Mutations in a minibinder against a MaoC family dehydratase

An exposed beta sheet offers a binder hydrophobic side chains and polar groups side by side. At this site on a MaoC family dehydratase from Actinomycetes, leucine, valine, proline and threonine lie among arginines and glutamines. The chemical problem is to cover the nonpolar surface without leaving the neighboring polar groups buried and unpaired.

Target sequence: MVVVGTEAEPLRALVGRHLGFSDWMSVDQEQVDRFAAATGDQQWIHVDPKRAADGPFGGTVVHGFLILALTSRVLEQVLVCEGVRLKVNYGCDRIRFLTPVPVGSRIRAGVTLRGVQPIRDGVQLALLLTYQVEGTRVPACVAQVLVHNYA

Starting binder, a minibinder of 93 residues: DEYVETPTVDLDDIDIDADDIGEDIDVVVNIWPTFIIVMFYDAEDDLGNLLDLVVVTVTNIDAEDDEYAPDKYETEVYVEGDDLVIDLYKKSN

Co-folded model of the target and the binder:
Amino acid sequence: MVVVGTEAEPLRALVGRHLGFSDWMSVDQEQVDRFAAATGDQQWIHVDPKRAADGPFGGTVVHGFLILALTSRVLEQVLVCEGVRLKVNYGCDRIRFLTPVPVGSRIRAGVTLRGVQPIRDGVQLALLLTYQVEGTRVPACVAQVLVHNYA
Amino acid sequence: DEYVETPTVDLDDIDIDADDIGEDIDVVVNIWPTFIIVMFYDAEDDLGNLLDLVVVTVTNIDAEDDEYAPDKYETEVYVEGDDLVIDLYKKSN
């Protein structure tokens, strides 16, 4: 795990480096159904296993935004935040949802530090997340996310 | 250094002017065993403003290396016509 705080200077030597991988995580139908209910995205490809079995993916698939929503869990496993009172998901620069993720798959993310910048009372981190499905050769999701760590 | 593979990106497909590469646009390549991530940054933005990214499959990166192996490989990036060309090399160390 990599230690991060609220100041940019200690992190500058890490820019460009792979910081680590999250653990493998499973995303099951119950979790997908809860996400669908919470967001209103009830499309049959996510929530109707019978119909989806005859559909374009051969079964239900996880919402792309659910994959991205795992980011805070991923960062908790890769980064140790010291001296940080508040962490905020500030934004994303680019997101690509590249391949469908079958419900029940195991997924994880690699994290690369792309940039650091001082901000008022803290630091902005630019982090590249590469979400992988176990047993595949192309990532499911690639995203550059911006996180603020406040003192 | 040992030549590995030469993936390409069609710049017309992503609405990037080939003349801007190396001028107003910097290219960064993130290397994985079965794909590379090609990232296009605004050259004048200290915050690392990511303009676009493309994932390109590759086949000749050694599967026994770490799943993310930037220290073992390097790239030479240049433009030929409307293509971004990315020569991959395995470092001899």
């Amino acid at each position: 795990m990599v230690v991060v705080g609220t100041e940019a200077e200690p992190l500058r030597a890490l820019v460009g480096r792979h910081l680590g991988f999250s653990d493998w995580m499973s995303v099951d139908q119950e979790q997908v159904d809860r996400f669908a209910a919470a967001t209103g995205d009830q499309q049959w490809i996510h929530v109707d296993p019978k119909r989806a079995a005859d559909g374009p993916f051969g079964g239900t698939v996880v919402h792309g935004f659910l994959i991205l929503a795992l980011t805070s869990r991923v960062l908790e496993q890769v980064l140790v935040c010291e001296g940080v009172r508040l962490k905020v998901n500030y934004g994303c620069d680019r997101i690509r949802f590249l391949t469908p993720v079958p419900v029940g798959s195991r997924i994880r993310a690699g994290v690369t530090l792309r940039g650091v910048q001082p901000i008022r009372d803290g630091v902005q981190l630019a982090l590249l997340l590469t979400y992988q499905v176990e047993g595949t050769r192309v990532p499911a999701c690639v995203a550059q996310v911006l996180v603020h760590n406040y003192a | 250094d040992e030549y590995v593979e030469t993936p390409t990106v069609d710049l017309d497909d992503i609405d990037i002017d080939a003349d801007d590469i190396g001028e107003d646009i910097d290219v960064v390549v993130n290397i994985w065993p079965t794909f590379i991530i090609v990232m296009f940054y605004d050259a004048e933005d200290d915050l690392g403003n990511l303009l676009d990214l493309v994932v390109v499959t590759v086949t000749n990166i050694d599967a026994e290396d770490d799943e993310y192996a930037p220290d073992k490989y390097e790239t030479e990036v240049y433009v030929e016509g409307d293509d971004l060309v990315i020569d991959l090399y395995k470092k001899s160390n």

All structures and outcomes here are computed predictions, and none has been checked by experiment.

In the starting model, binder strands 3, 4 and 5 and nearby loops meet the target. Binder W32, F35, I37, M39, L53 and V55 supply nonpolar contacts, while binder Y41 hydrogen bonds to target R114 and Q144. Each trial mutates the best design so far, called the reference, which is initially the starting binder. Mutations always refer to the binder.

Trial 1 combines two loop mutations, L50F and E67I. L50 rests against target D93, R94 and Q144, and E67 forms a salt bridge with target R108. For this variant, the predicted binding affinity declines. No reliable pose emerges, so its contacts are unknown. A rigid ring may fit poorly in the leucine's place, but the effects of the two mutations cannot be separated.

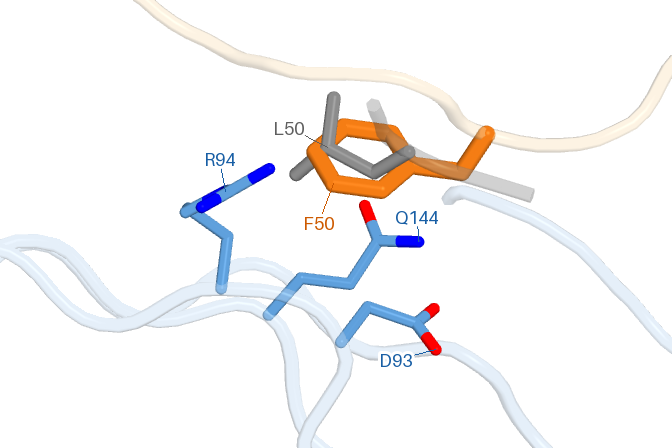
L50F beside target D93, R94 and Q144, with the old side chain gray, the new one orange and target residues blue. Each close-up shows one of several predicted models, with close polar atoms joined by dashes; some don't hold up in repeat predictions, and the text doesn't count them.

Trial 2 makes V55Y in strand 5, where the valine touches target L98 and P139. Against the target, the variant is predicted to perform worse than the reference. Its placement is uncertain. Tyrosine is much larger than valine and plausibly crowds this small nonpolar patch.

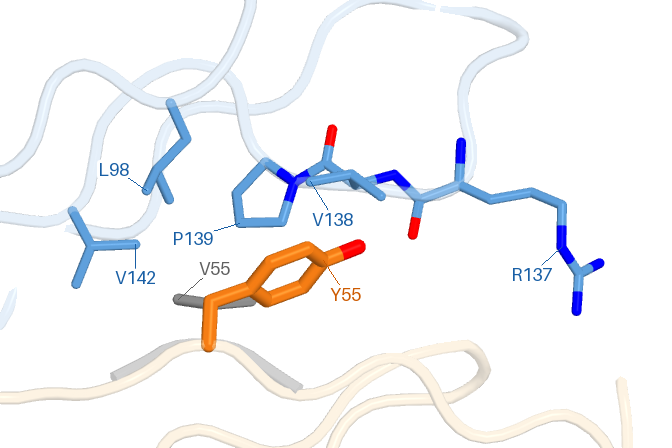
V55Y laid onto the earlier design's pose, with target L98, R137, V138, P139 and V142.

Trial 3 makes L50E, replacing the loop leucine that lies against target D93, R94 and Q144. The modelled effect on binding is detrimental, and no dependable complex results. Although glutamate could in principle pair with target R94, it also brings negative charge near D93 and removes nonpolar surface, either of which could explain the loss.

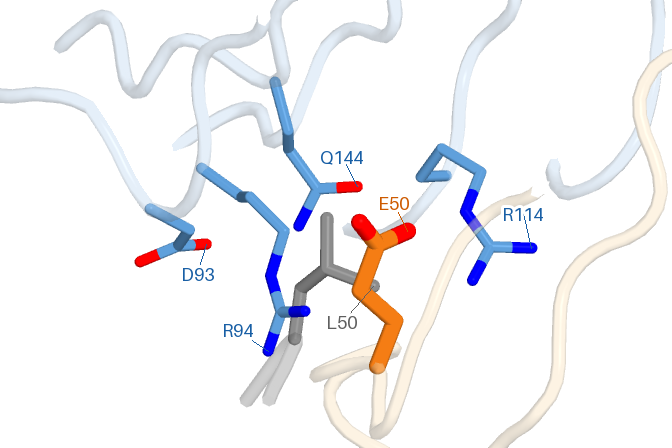
L50E with target D93, R94, R114 and Q144.

Trial 4 makes I37F in strand 4, where the isoleucine sits on target T130 and V142. The prediction is a worse binder, with no well-defined position on the target. Both side chains are hydrophobic, so the likely difficulty is shape: a flat ring may not fit where the isoleucine does.

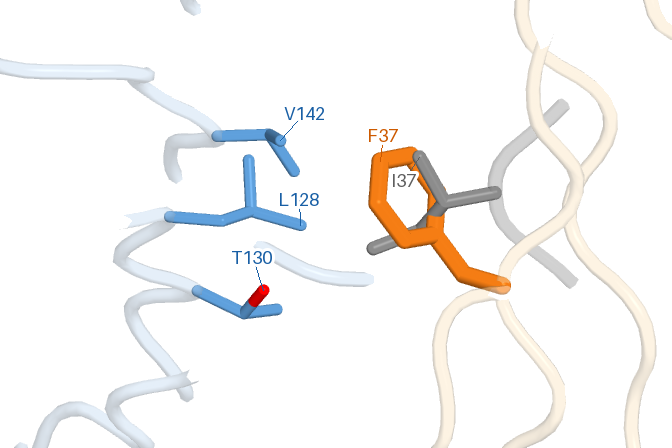
I37F with target L128, T130 and V142.

Trial 5 pairs F35N in strand 4 with V55T in strand 5. F35 covers target T130 and P139, and V55 meets target L98 and P139. The computed affinity falls, and the bound arrangement is unresolved. Both mutations put polar groups around the target proline, which probably weakens nonpolar packing, though neither can be blamed individually.

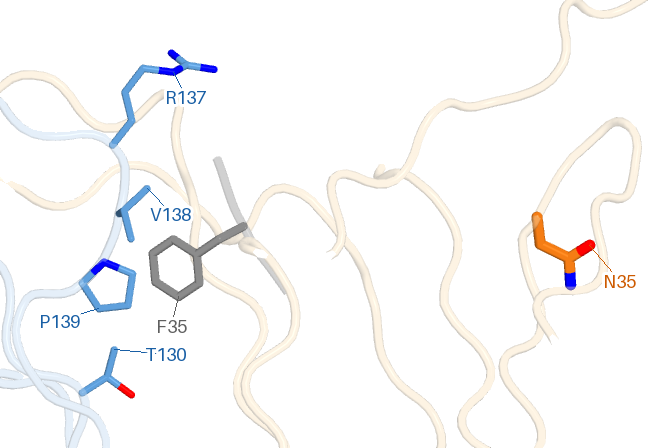
F35N laid onto the earlier design's pose, with target T130, R137, V138 and P139.

Trial 6 combines F35Y and E67R, changing the ring on target T130 and P139 and the loop glutamate paired with target R108. The variant is expected to bind less well than the reference. There is no trustworthy pose to inspect. The added hydroxyl might lack a partner, or the arginine might sit poorly near the target, and this trial does not distinguish the two.

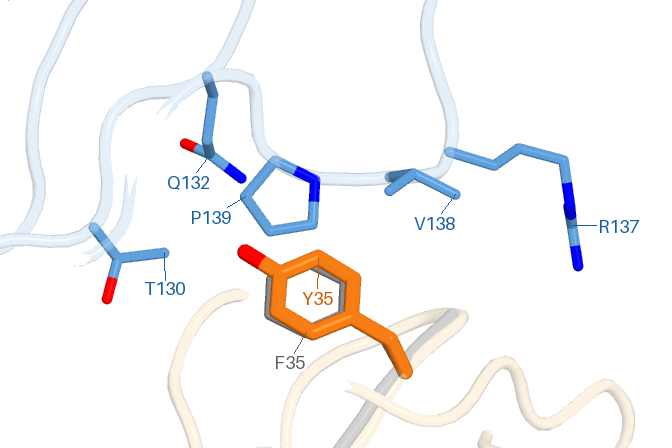
F35Y laid onto the earlier design's pose, with target T130, Q132, R137, V138 and P139.

Trial 7 makes I37L at the strand 4 contact with target T130 and V142. The predicted effect on binding is unfavorable, and the binder cannot be placed with confidence. Leucine matches isoleucine in size but branches one carbon farther out. The result suggests that exact shape matters here, perhaps along with isoleucine's greater preference for strands.

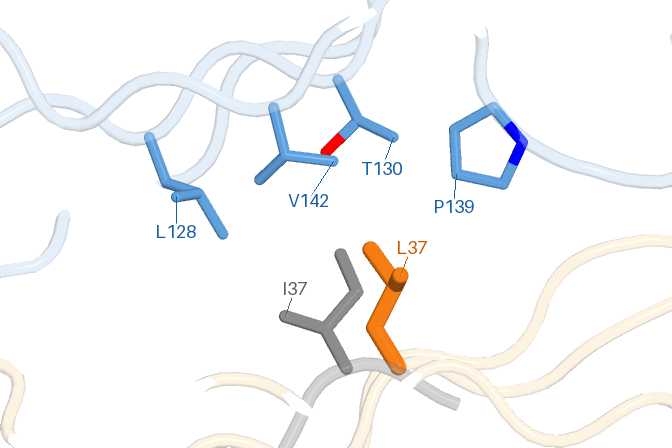
I37L with target L128, T130, P139 and V142.

Trial 8 makes L51E in strand 5, where the leucine's backbone hydrogen bonds to target R94. The outcome is a weaker predicted binder, without a reliable pose. Glutamate has the same backbone groups, so the known contact does not explain the decline. The new charge may disturb the strand's surroundings.

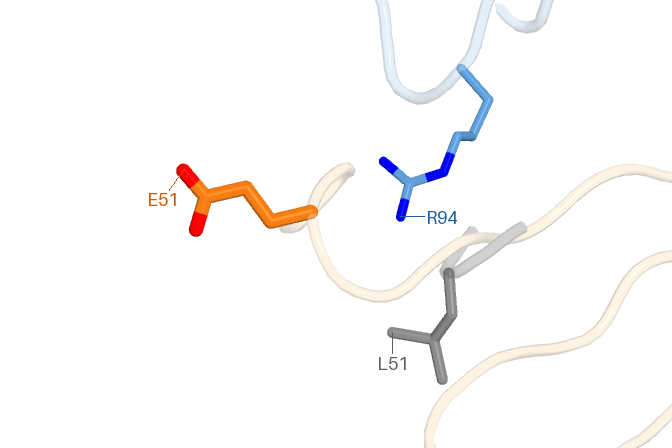
L51E laid onto the earlier design's pose, with target R94.

Trial 9 combines I37V and S92D. I37 contacts target T130 and V142, whereas loop residue S92 has no persistent contact with the target. For this variant, the modelled affinity declines, and its pose is uncertain. Valine keeps the beta branch but loses a carbon, which could leave a gap, although a contribution from the new aspartate cannot be excluded.

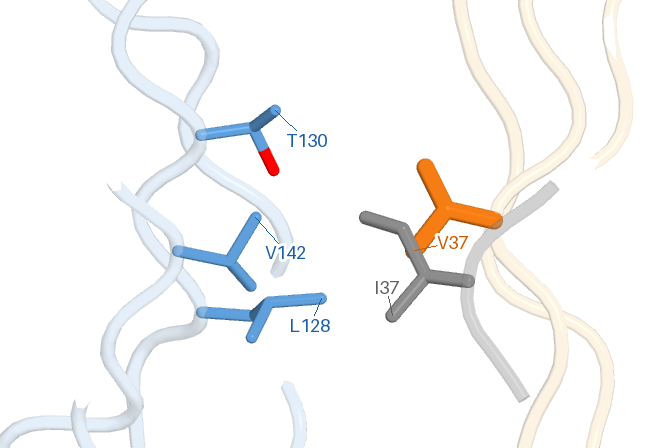
I37V with target L128, T130 and V142.

Trial 10 makes two loop mutations, L47F and E67K. L47 leans on target Q117, and E67 pairs with target R108. The variant is predicted to perform on par with the reference and is not kept. F47 still meets target Q117, while K67 finds no lasting partner. Unless the two effects cancel, the salt bridge contributes little and the larger ring adds nothing useful.

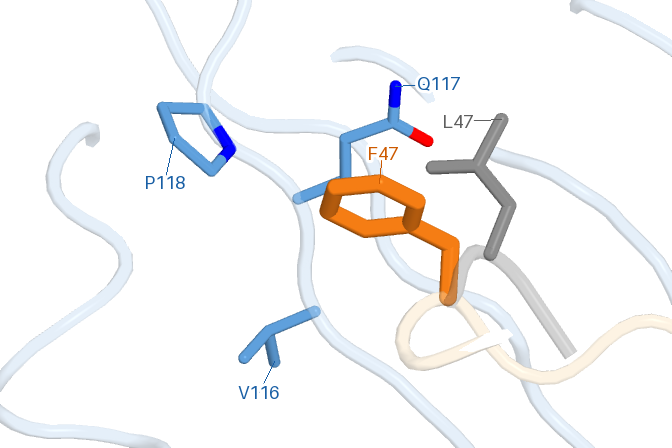
L47F with target V116, Q117 and P118.

Trial 11 combines L51A and E67N, at the backbone hydrogen bond to target R94 and the salt bridge to target R108. The computed effect on binding is neutral, so the starting binder remains the reference. A51 preserves the backbone bond, N67 makes no stable contact, and binder W32 gains contact with target G110. Position 51 appears to act mainly through its backbone, accepting alanine here even though glutamate fares poorly.

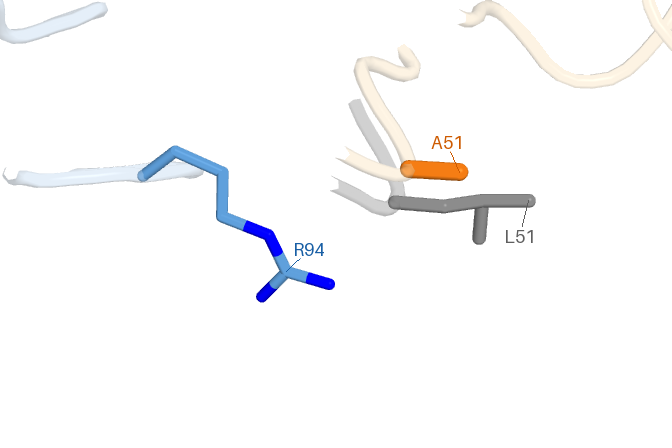
L51A with target R94.

Trial 12 makes N30E in strand 3, where the asparagine lies against target L128. The prediction is a far better binder, and it becomes the reference. E30 now hydrogen bonds to target T112. The longer side chain probably reaches a suitable partner in the threonine hydroxyl, in place of a poor match between an amide and a leucine. Its negative charge may also suit this arginine-rich surface.

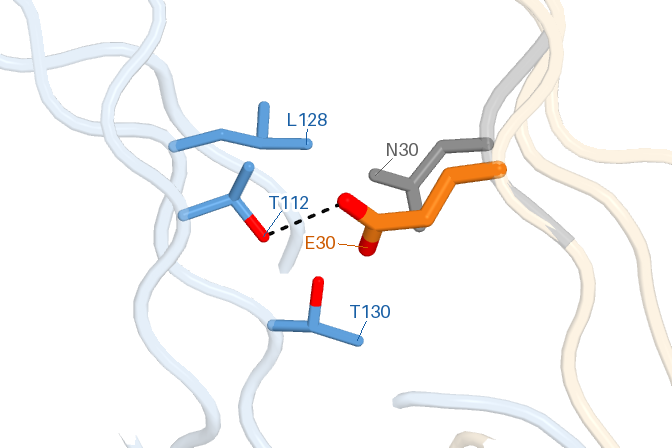
N30E with target T112, L128 and T130.

Trial 13 adds the loop mutations L47T and Y68F to the N30E design. L47 contacts target Q117, and Y68 contacts target H18. The predicted affinity improves, and both mutations join the reference. T47 stays against target Q117, F68 reaches target F21 as well as H18, and binder L50 regains its starting contact with target D93. Losing the tyrosine hydroxyl may let the ring settle among the target's aromatic residues, and threonine may suit a polar neighbor, but neither mutation is tested alone.

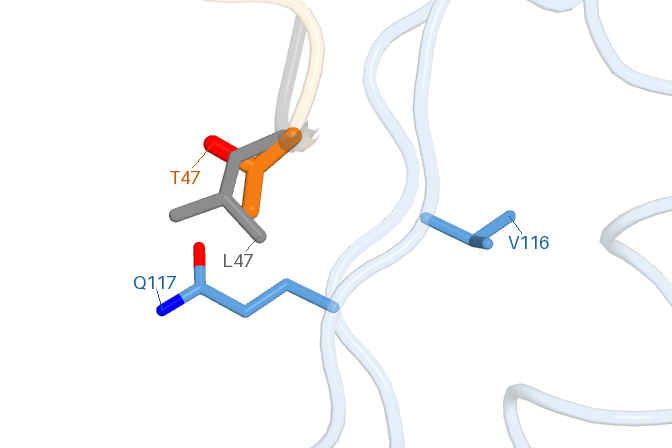
L47T with target V116 and Q117.

Trial 14 makes D46N at a loop position with no consistent target contact. In the model, the variant binds about as well as the reference, and it is not carried forward. N46 only grazes target R12 and V116. The position seems too peripheral for removal of its charge to matter much.

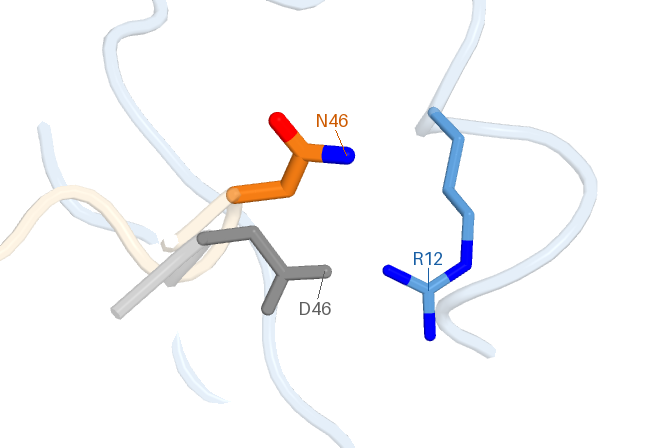
D46N with target R12.

Trial 15 makes E30Y, replacing the strand 3 glutamate that hydrogen bonds to target T112. The predicted effect on binding is strongly detrimental. The binder adopts a different pose, with Y30 against target L98 and V142. Exchanging the carboxylate for a bulky ring probably undermines the original arrangement, and the new packing does not appear to compensate.

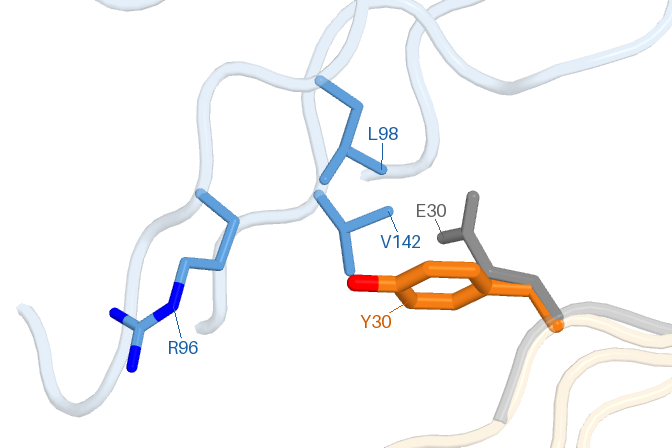
E30Y with the old binder laid onto the new pose, beside target R96, L98 and V142.

Trial 16 makes M39Q in strand 4, where the methionine rests on target L128. The result is a much weaker predicted binder. Q39 makes only marginal contact with target R114 and L128, and binder V55 loses a contact with target V142 that the reference has. Glutamine is similar in length, but its polar amide is probably a poor partner for leucine, and the loosening seems to extend to the next strand.

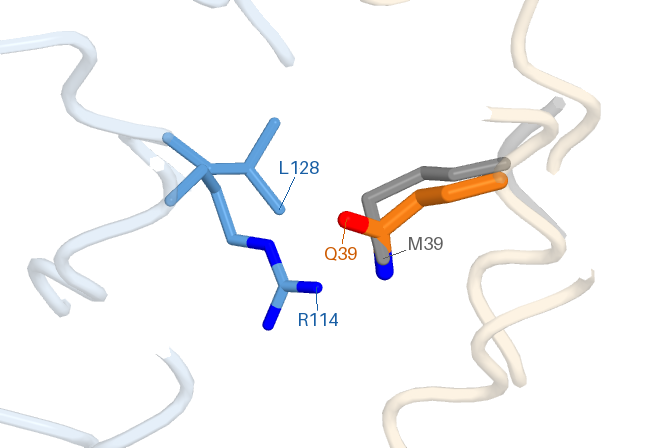
M39Q with target R114 and L128.

Trial 17 makes D52E in strand 5. In the reference, D52 forms salt bridges with target R94 and R96. For this variant, the computed affinity declines sharply. E52 still pairs with both arginines, but neighboring binder L53 no longer lies against target R96. The extra methylene may preserve charge pairing at the expense of close packing, though the contacts only partly explain so large a loss.

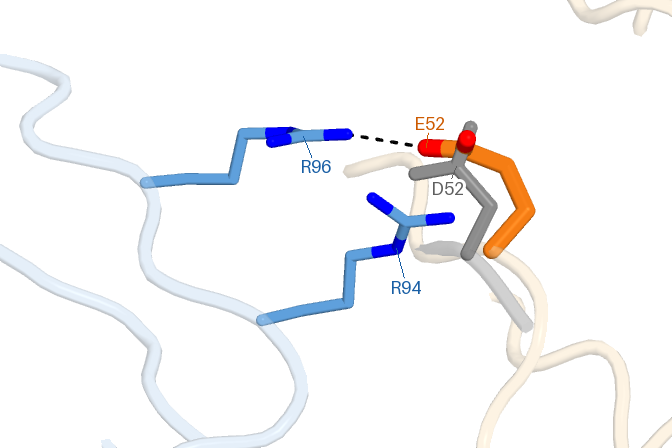
D52E with target R94 and R96.

The best design overall comes from trial 13 and carries N30E, L47T and Y68F. It is predicted to bind far better than the starting binder, and its interface is modelled with confidence.

Final sequence: DEYVETPTVDLDDIDIDADDIGEDIDVVVEIWPTFIIVMFYDAEDDTGNLLDLVVVTVTNIDAEDDEFAPDKYETEVYVEGDDLVIDLYKKSN

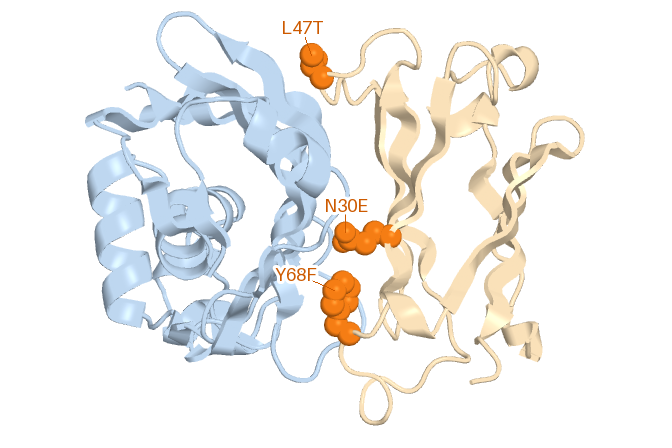
The final complex, with the target pale blue, the binder pale orange and side chains that differ from the start as orange spheres.

The predictions favor a closely fitted nonpolar center: binder F35 on target T130 and P139, I37 on target T130 and V142, M39 on target L128, and a compact V55 on target L98, P139 and V142. Around it, they favor polar side chains of suitable reach. Glutamate at binder position 30, bonding to target T112, gives the largest predicted gain, and aspartate at binder position 52 pairs with target R94 and R96 while allowing L53 to pack beside it.

Toward the edges, the models favor leucine at binder position 50 and the combination of T47 and F68. The best design also retains the backbone hydrogen bonds of binder G48 and L51, the hydrogen bonds of T34 and Y41, and the packing of W32, although no trial isolates their contributions. Binder D46 and the salt bridge from E67 appear dispensable.

The predictions argue against aromatic replacements at binder positions 30, 37 and 55, glutamate at 50 or 51, and glutamine at 39. They also caution against assuming that conservative mutations are safe: I37L and D52E preserve chemical character yet lower predicted binding, so side-chain shape and length need as much attention as polarity and charge.